Shaping a nanobody against a protein-tyrosine-phosphatase

The target, a protein-tyrosine-phosphatase from Streptomycetaceae: MFRHPKRHRILVVCLGNHNRSPLAAAVLAHTGGEKVEVRSAGLRERHVGGPAHSNAIRAAEDAGYDIRDHRAVKVNHRMLDWADAVLAMDHAVLAELRTMADGTPAAGKLDLYVSGEDVPDPWESDYAAYQVCVDTIQAGAVRHLPDLEN

The starting binder, a nanobody of 123 residues: QVKLEESGGGSVQAGGSLRLSCAASGHTSIRFIMGWFRQVPGKEREGVARINNLDGGTWYADSVRDRFTISQDNAKNTVYLQMNSLKLEDTAIYYCTLLLVDIERDGKVTYVWGQGTQVTVSS

A model of the two together, with the target as the first chain:
Amino acid sequence: MFRHPKRHRILVVCLGNHNRSPLAAAVLAHTGGEKVEVRSAGLRERHVGGPAHSNAIRAAEDAGYDIRDHRAVKVNHRMLDWADAVLAMDHAVLAELRTMADGTPAAGKLDLYVSGEDVPDPWESDYAAYQVCVDTIQAGAVRHLPDLEN
Amino acid sequence: QVKLEESGGGSVQAGGSLRLSCAASGHTSIRFIMGWFRQVPGKEREGVARINNLDGGTWYADSVRDRFTISQDNAKNTVYLQMNSLKLEDTAIYYCTLLLVDIERDGKVTYVWGQGTQVTVSS
């Protein structure tokens, strides 16, 4: 009997797809390796088509991740359908995703990135706030990764 | 309550060495990140070094790479920052930091800063 290996598909969503969710996607992809496929998106169109914030790129690089090729996208139903898990960076994002996914199978896929907590948005803060953000994202990653046989 | 105890700061001539210590107490988490930030008055805070107990990974700012070494005690919530070949530019207040993830409490995240310790490098 043949099995087709399937990667666990994770969609990470923040407000703008500009700071938190590109960082989280890079961390999850690095930590999960070939076991996962990770994408990120935002709720707003403000940054669509643009790169991650320069401080997010710098903080990612300092932590060993490369997000320079990231381009922001707005979340849509096809992305929700694609994902096995949809992770909101904060409670406000989660609430909007619940409204968007209401009455669909995607409603059962929604979770917070950090259990019970917001990942603080480093927008308009100093560089140290971005480093704290990366630390928080790294700490929250493991619970979302599948326990696959090595 | 989580507490950070910093020690080892002080004054040293350029080219010298200091060793900072930071002991964390008041928690039982097995998942944490500890590290050091520094701040020159009037300037932004700068991350110096971090160590992640989950995967053993370390990170260093480019300005201290190859001169500073972060390490941890085998059985303790204690980290050390060995600072060698110190430069005038290393003069700053050094803050220990601790990030905890409490899996038993739904993955609650706590980020703690120490009170800071002065490091002064003179010529």

The site was a largely helical surface, running from the target's loop residue Asp126 along the helix bearing Gln131, Val132, Asp135 and Ala139, with Val114, Glu117 and Asp62 nearby. The nanobody met it with both its framework and its CDR loops. Residues are numbered sequentially along each chain, without an antibody numbering scheme.

Every structure and outcome here was computed, so the effects on binding are plausible estimates rather than measurements. Each step changed the best design so far, called the reference, and was compared with it. Changes came in pairs and always belonged to the binder.

Step 1. In this binder, Gly107Arg + Tyr111Ser reduced predicted binding. In CDR3, Gly107 had made no lasting contact, whereas Tyr111 had lain against the target's Val132 and Asp135 and hydrogen-bonded to the latter. Serine is probably too short to do the same, but the variant could not be placed reliably, leaving the cause uncertain.

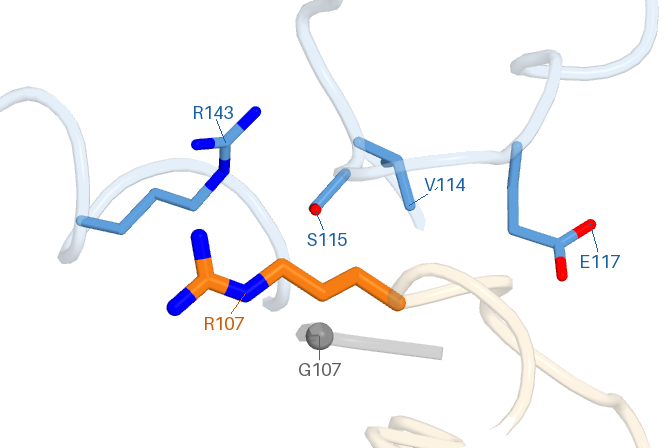
Gly107Arg laid onto the earlier pose near target Ser115, Glu117 and Arg143, with the old side chain gray, the new one orange and target residues blue. Dashes in these pictures mark polar contacts in a single prediction; the text follows the consensus of the predictions, so the two can differ.

Step 2. Against the target, the Ile33Phe + Val109Ile variant was predicted to perform far better than the reference. In CDR1, Ile33 had only grazed the target's Asp135 and Gln138, while phenylalanine packed against both. In CDR3, Ile109 kept valine's contact with target Val114 and added Thr136 and Ala139. The binder's Phe32 also took over from Val101 against Ala139. Both larger side chains plausibly filled spare room, and this design became the reference.

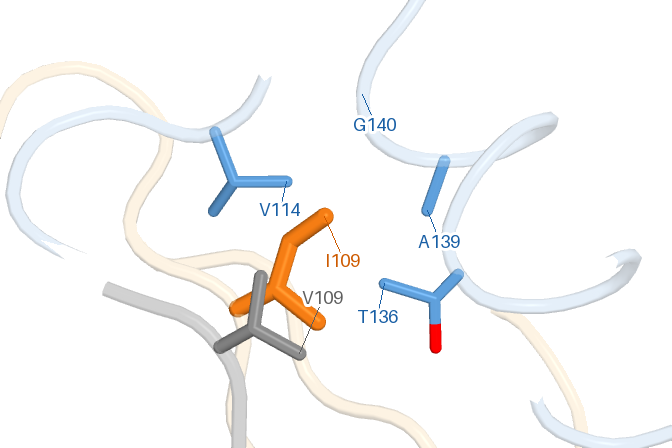
Val109Ile beside target Val114, Thr136 and Ala139.

Step 3. With Phe33Asn + Ile109Leu in place, the binder underperformed the reference in the model. Asn33 hydrogen-bonded to the target's Asp135 and Gln138 but no longer packed on Gln138, and Leu109 lost target Thr136. The new hydrogen bonds apparently did not repay the lost packing.

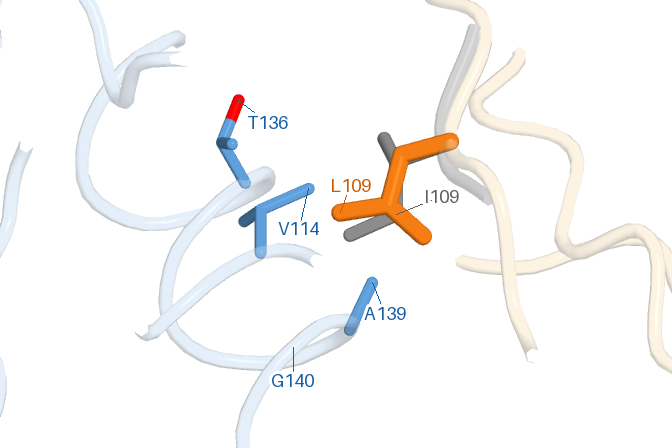
Ile109Leu beside target Val114, Thr136 and Ala139.

Step 4. The Ile109Leu + Tyr111Trp variant, modelled with the target, seemed a weaker binder. Leu109 kept all of isoleucine's partners this time. Trp111 still covered the target's Val132 and Asp135, but its hydrogen bond went to Thr136 instead of Asp135. New framework contacts, including Phe37 and Trp113 against target Val132, were not enough to compensate.

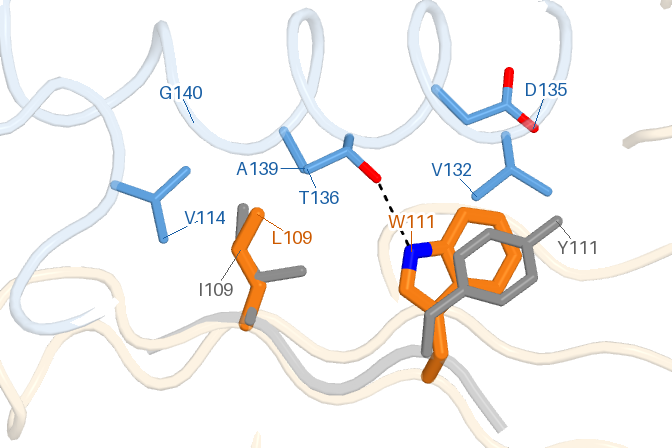
Ile109Leu + Tyr111Trp among target Val114, Val132, Asp135, Thr136 and Ala139.

Step 5. Phe33Leu + Tyr111Arg lowered the computed binding. Leu33 touched the target's Asp135 but not Gln138. Arg111 stayed on target Val132 and made a salt bridge with Asp135, an attractive pairing on paper. However, the binder's Ile109 left Thr136, and its Glu44 sat close to the like-charged target Asp126, which may have offset the gain.

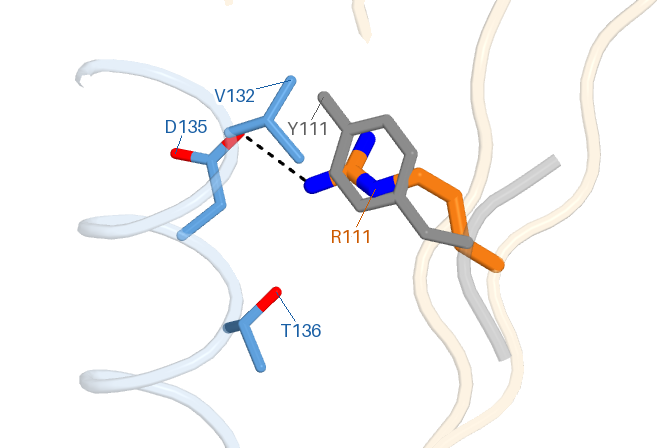
Tyr111Arg beside target Val132, Asp135 and Thr136.

Step 6. The Trp59Leu + Tyr111Lys variant fared far worse than the reference in the prediction. In CDR2, Trp59 had rested on the target's Asp62, whereas leucine met Ala63. Lys111 kept target Val132 but made no bond to Asp135. The framework's Arg45 lost its salt bridge to target Asp126, and the binder's Glu44 and Asp62 lay near the target's Asp126 and Asp62 respectively, where repulsion was likely.

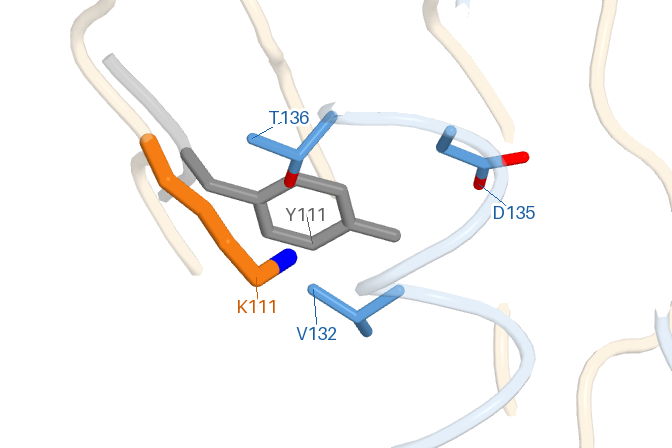
Tyr111Lys beside target Val132, Asp135 and Thr136.

Step 7. With Phe32Trp + Tyr111Phe, the modelled binder fell far below the reference. Trp32 in CDR1 met the target's Ala139 just as phenylalanine had. Phe111, lacking tyrosine's hydroxyl, kept Val132 but lost both packing and hydrogen bonding with target Asp135, and the binder's Phe33 left Asp135 too. That loosening may explain the drop, though the bulkier Trp32 could have contributed.

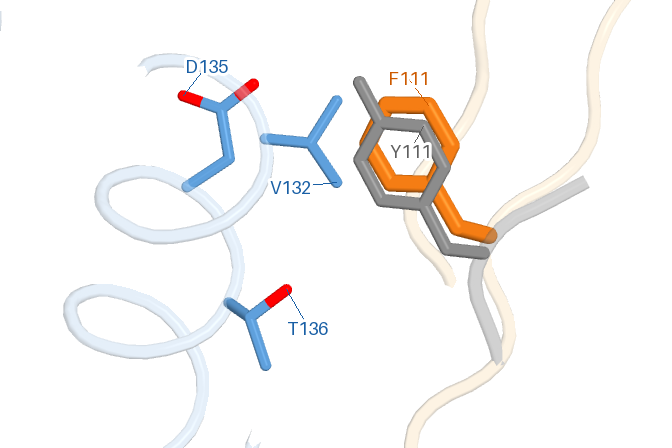
Tyr111Phe beside target Val132, Asp135 and Thr136.

Step 8. Modelled in complex, Phe33His + Ile109Tyr appeared to bind far more weakly. His33 preserved the packing on the target's Asp135 and Gln138 and added a hydrogen bond to Gln138. Tyr109 gave up target Thr136, reached Gly140 and bonded to the backbone of Ala139. The contacts alone did not explain so large a loss, although burying more polar groups may have been costly.

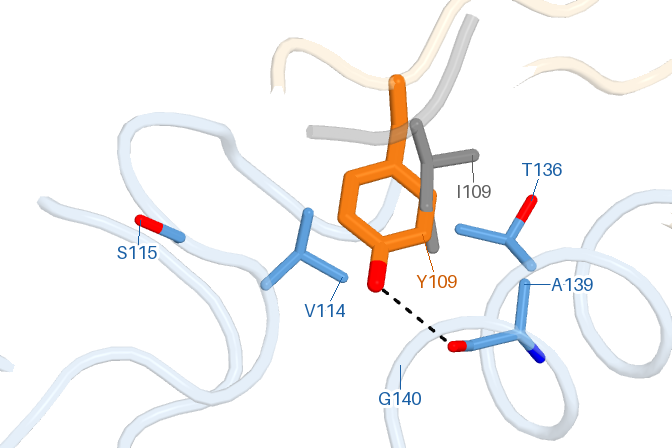
Ile109Tyr beside target Val114, Thr136, Ala139 and Gly140.

Step 9. Arg50His + Asp106Asn sharply reduced predicted binding. In the reference, Arg50 of CDR2 formed a salt bridge with the target's Asp135, while Asp106 of CDR3 formed one with target Arg143 and hydrogen-bonded to Ser115. The variant had no dependable pose. Histidine is mostly neutral and asparagine uncharged, so the loss of both charge pairs was a likely cause.

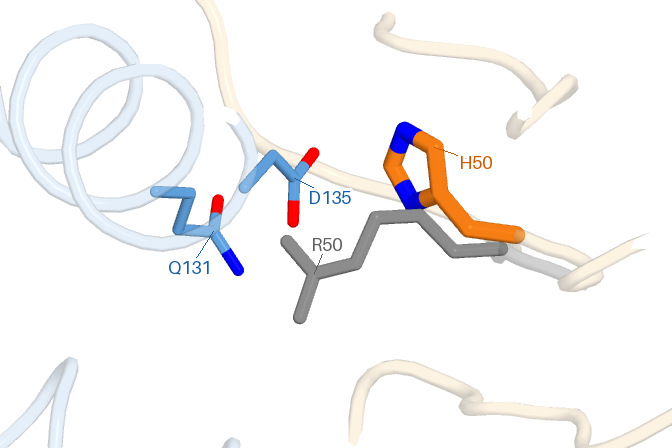
Arg50His laid onto the earlier pose beside target Gln131 and Asp135.

Step 10. The Asp106Ile + Ile109Leu variant was computed to perform worse than the reference. Leu109 retained isoleucine's partners, but Ile106 merely brushed the target's Ser115, with neither the hydrogen bond nor the salt bridge to Arg143. A hydrocarbon seemed ill suited to this polar spot, although Leu109, present in other weaker variants, may have shared the blame.

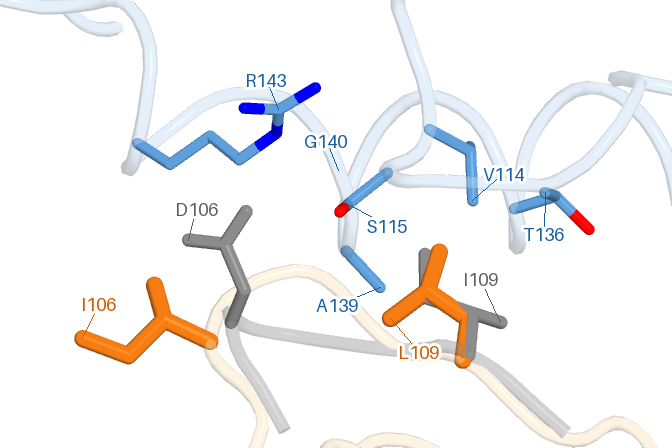
Asp106Ile + Ile109Leu among target Val114, Ser115, Thr136, Ala139 and Arg143.

Step 11. With Val101Leu + Tyr111Leu in place, the binder roughly matched the reference in predicted binding. Leu111 lost the target's Asp135 and scarcely reached Val132. In CDR3, Leu101 packed on target Val142, where valine had only skimmed Ala139. The binder's Phe37 gained Val132, while Leu99 lost Ala139. Gains may have balanced losses, so tyrosine's hydrogen bond seemed dispensable in this setting. The reference stayed unchanged.

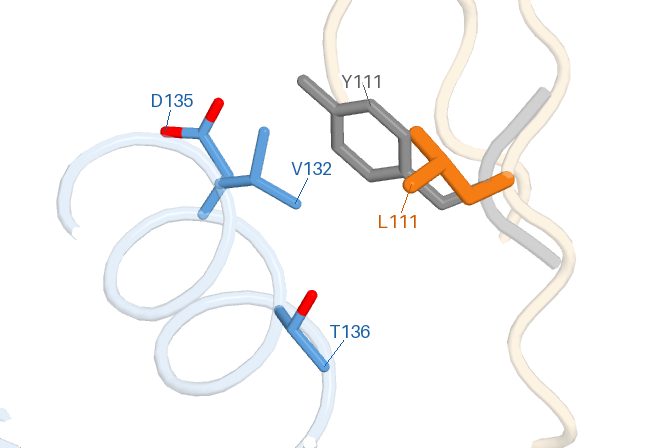
Tyr111Leu beside target Val132, Asp135 and Thr136.

Step 12. The Arg50Leu + Leu99Ile variant looked a far weaker binder when modelled, and its placement was uncertain. Leucine could not replace arginine's salt bridge to the target's Asp135. In CDR3, Leu99 had packed on target Asp135 and Ala139, and isoleucine's branching nearer the backbone may have spoiled that fit.

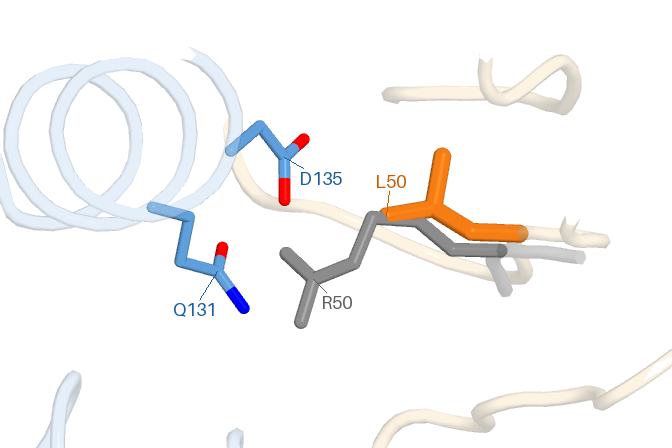
Arg50Leu laid onto the earlier pose beside target Gln131 and Asp135.

Step 13. Arg50Tyr + Tyr111Leu greatly weakened the predicted binding, and no trustworthy pose emerged. The changes removed both the charge and the hydroxyl that had bonded to the target's Asp135. Since Leu111 had been tolerated alongside Leu101, suspicion fell mainly on the uncharged Tyr50.

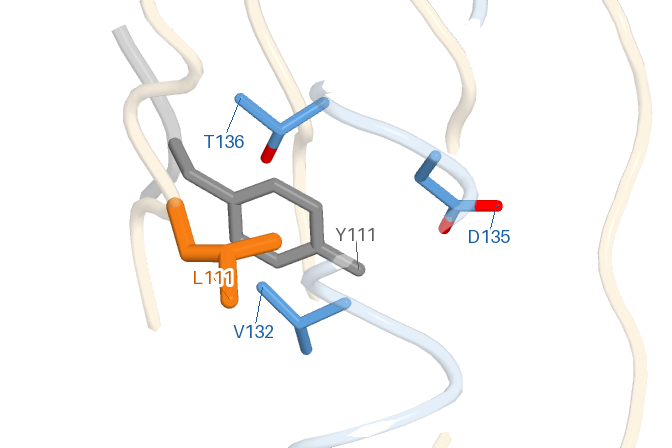
Tyr111Leu laid onto the earlier pose beside target Val132, Asp135 and Thr136.

Step 14. In the model, Leu99Asn + Asp106Pro performed far worse than the reference and gave no reliable complex. Asparagine put a polar group where leucine had packed on the target's Asp135 and Ala139. Proline removed the carboxylate that had engaged target Ser115 and Arg143, and may also have bent CDR3 out of shape.

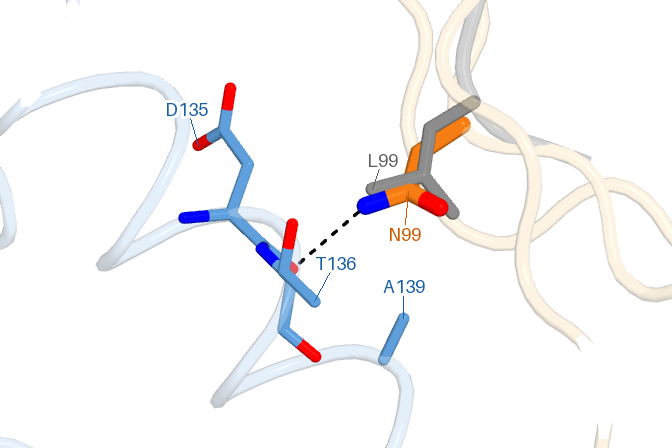
Leu99Asn beside target Asp135, Thr136 and Ala139.

Step 15. With Phe32Tyr + Ile109Val, the binder was predicted to trail the reference by a wide margin. Tyr32 still met the target's Ala139, and the binder's Val101 returned to it. Val109 kept target Val114 and Ala139 but fell short of Thr136. This suggested that isoleucine's extra carbon mattered, though the added hydroxyl at 32 could also have hurt.

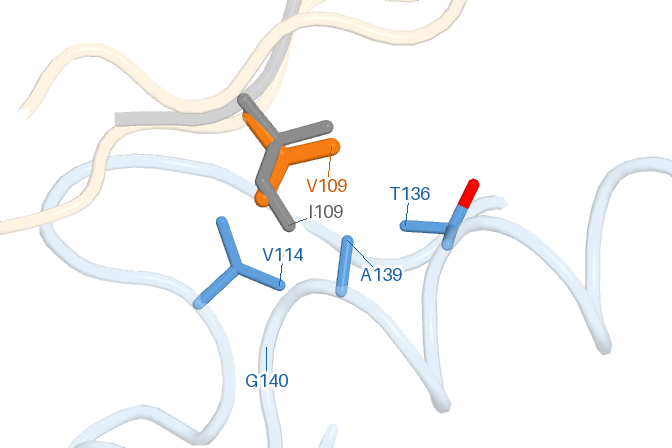
Ile109Val beside target Val114, Thr136 and Ala139.

Step 16. The Asn53Leu + Gly107Tyr variant, modelled with the target, seemed a stronger binder. Position 53 in CDR2 made no persistent contact before or after. Tyr107 packed on the target's Arg143, which glycine had not engaged. Aromatic rings sit well against arginine, making this the likelier source of the gain. Both changes passed into the reference.

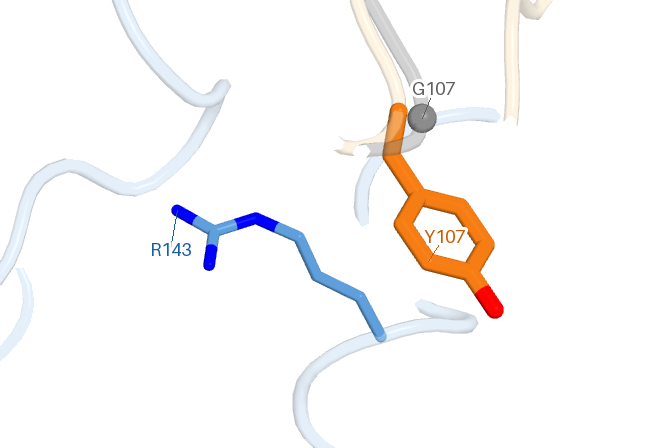
Gly107Tyr beside target Arg143.

Step 17. Arg50Lys + Ile103Leu boosted predicted binding. Lys50 preserved arginine's packing and salt bridge with the target's Asp135, while position 103 in CDR3 remained without a regular partner. The binder's Asp106 now also packed on target Arg143. These contacts did little to explain the gain, but they supported the view that position 50 needed a positive charge. This design became the reference.

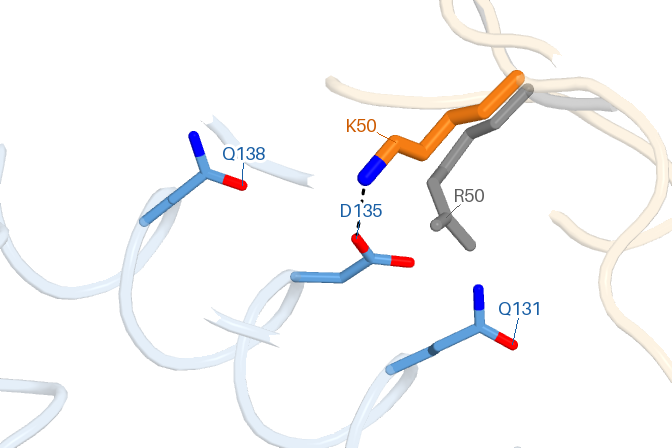
Arg50Lys beside target Gln131, Asp135 and Gln138.

Step 18. The Phe33Ile + Tyr107Gly variant was predicted to perform worse than the reference. Both changes restored starting residues. Ile33 kept the target's Asp135 but lost Gln138, and Gly107 gave up the ring's contacts with target Val142 and Arg143. The binder's Asp106 also lost its packing and salt bridge with Arg143, and Phe37 left Val132. Tyr107 may thus have helped hold its neighbor in place.

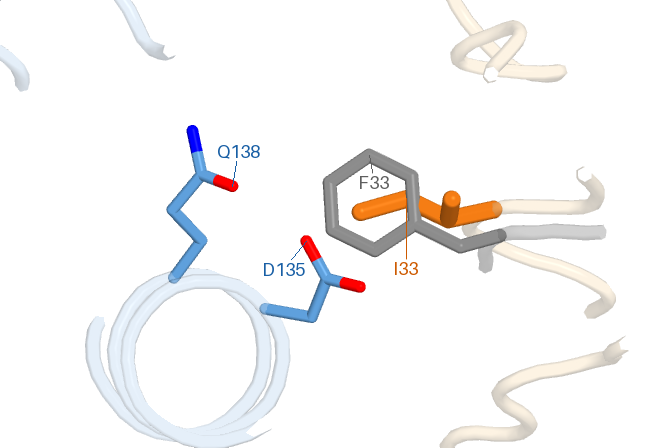
Phe33Ile beside target Asp135 and Gln138.

The best design overall came from step 17 and carried Ile33Phe + Arg50Lys + Asn53Leu + Ile103Leu + Gly107Tyr + Val109Ile. It was predicted to bind far better than the start, with a confidently modelled interface.

Its sequence: QVKLEESGGGSVQAGGSLRLSCAASGHTSIRFFMGWFRQVPGKEREGVAKINLLDGGTWYADSVRDRFTISQDNAKNTVYLQMNSLKLEDTAIYYCTLLLVDLERDYKITYVWGQGTQVTVSS

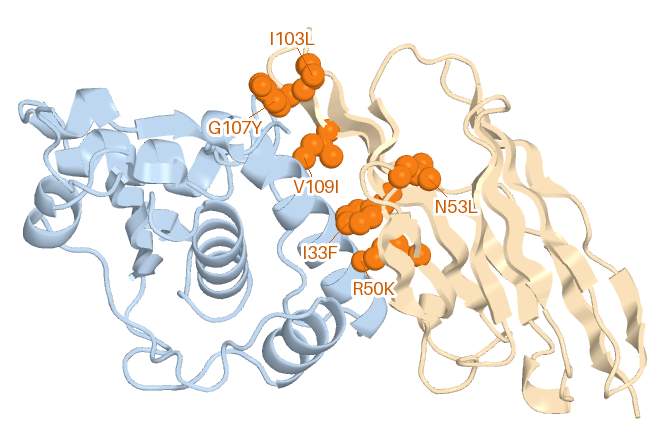
The whole final complex, with the target pale blue, the binder pale orange and side chains differing from the start as orange spheres.

What the predictions favored for this target was a binder gathered around Asp135, though the paired changes left each residue's share an inference. Binder position 50 called for lysine or arginine to pair with that aspartate, supported by Leu99 and by Phe33, which also covered target Gln138. Tyrosine at 111 bonded to Asp135 and covered Val132; only leucine, together with Leu101, kept pace with it.

Nearby, the predictions favored isoleucine at 109 against the target's Val114, Thr136 and Ala139, and phenylalanine at 32 against Ala139. Aspartate at 106 suited target Ser115 and Arg143, with tyrosine at 107 lying on Val142 and Arg143. The framework supplied the rest along with Trp59, which rested on target Asp62: Phe37 and the Gly47 backbone met Gln131, and Arg45 paired with Asp126.

The predictions argued against uncharged residues at 50 or 106, smaller or more polar ones at 33, leucine, valine or tyrosine at 109, and bringing binder acids close to the target's aspartates. An added hydrogen bond or salt bridge did not ensure a better predicted binder, and the designs that advanced kept their key charge pairs while extending their packing.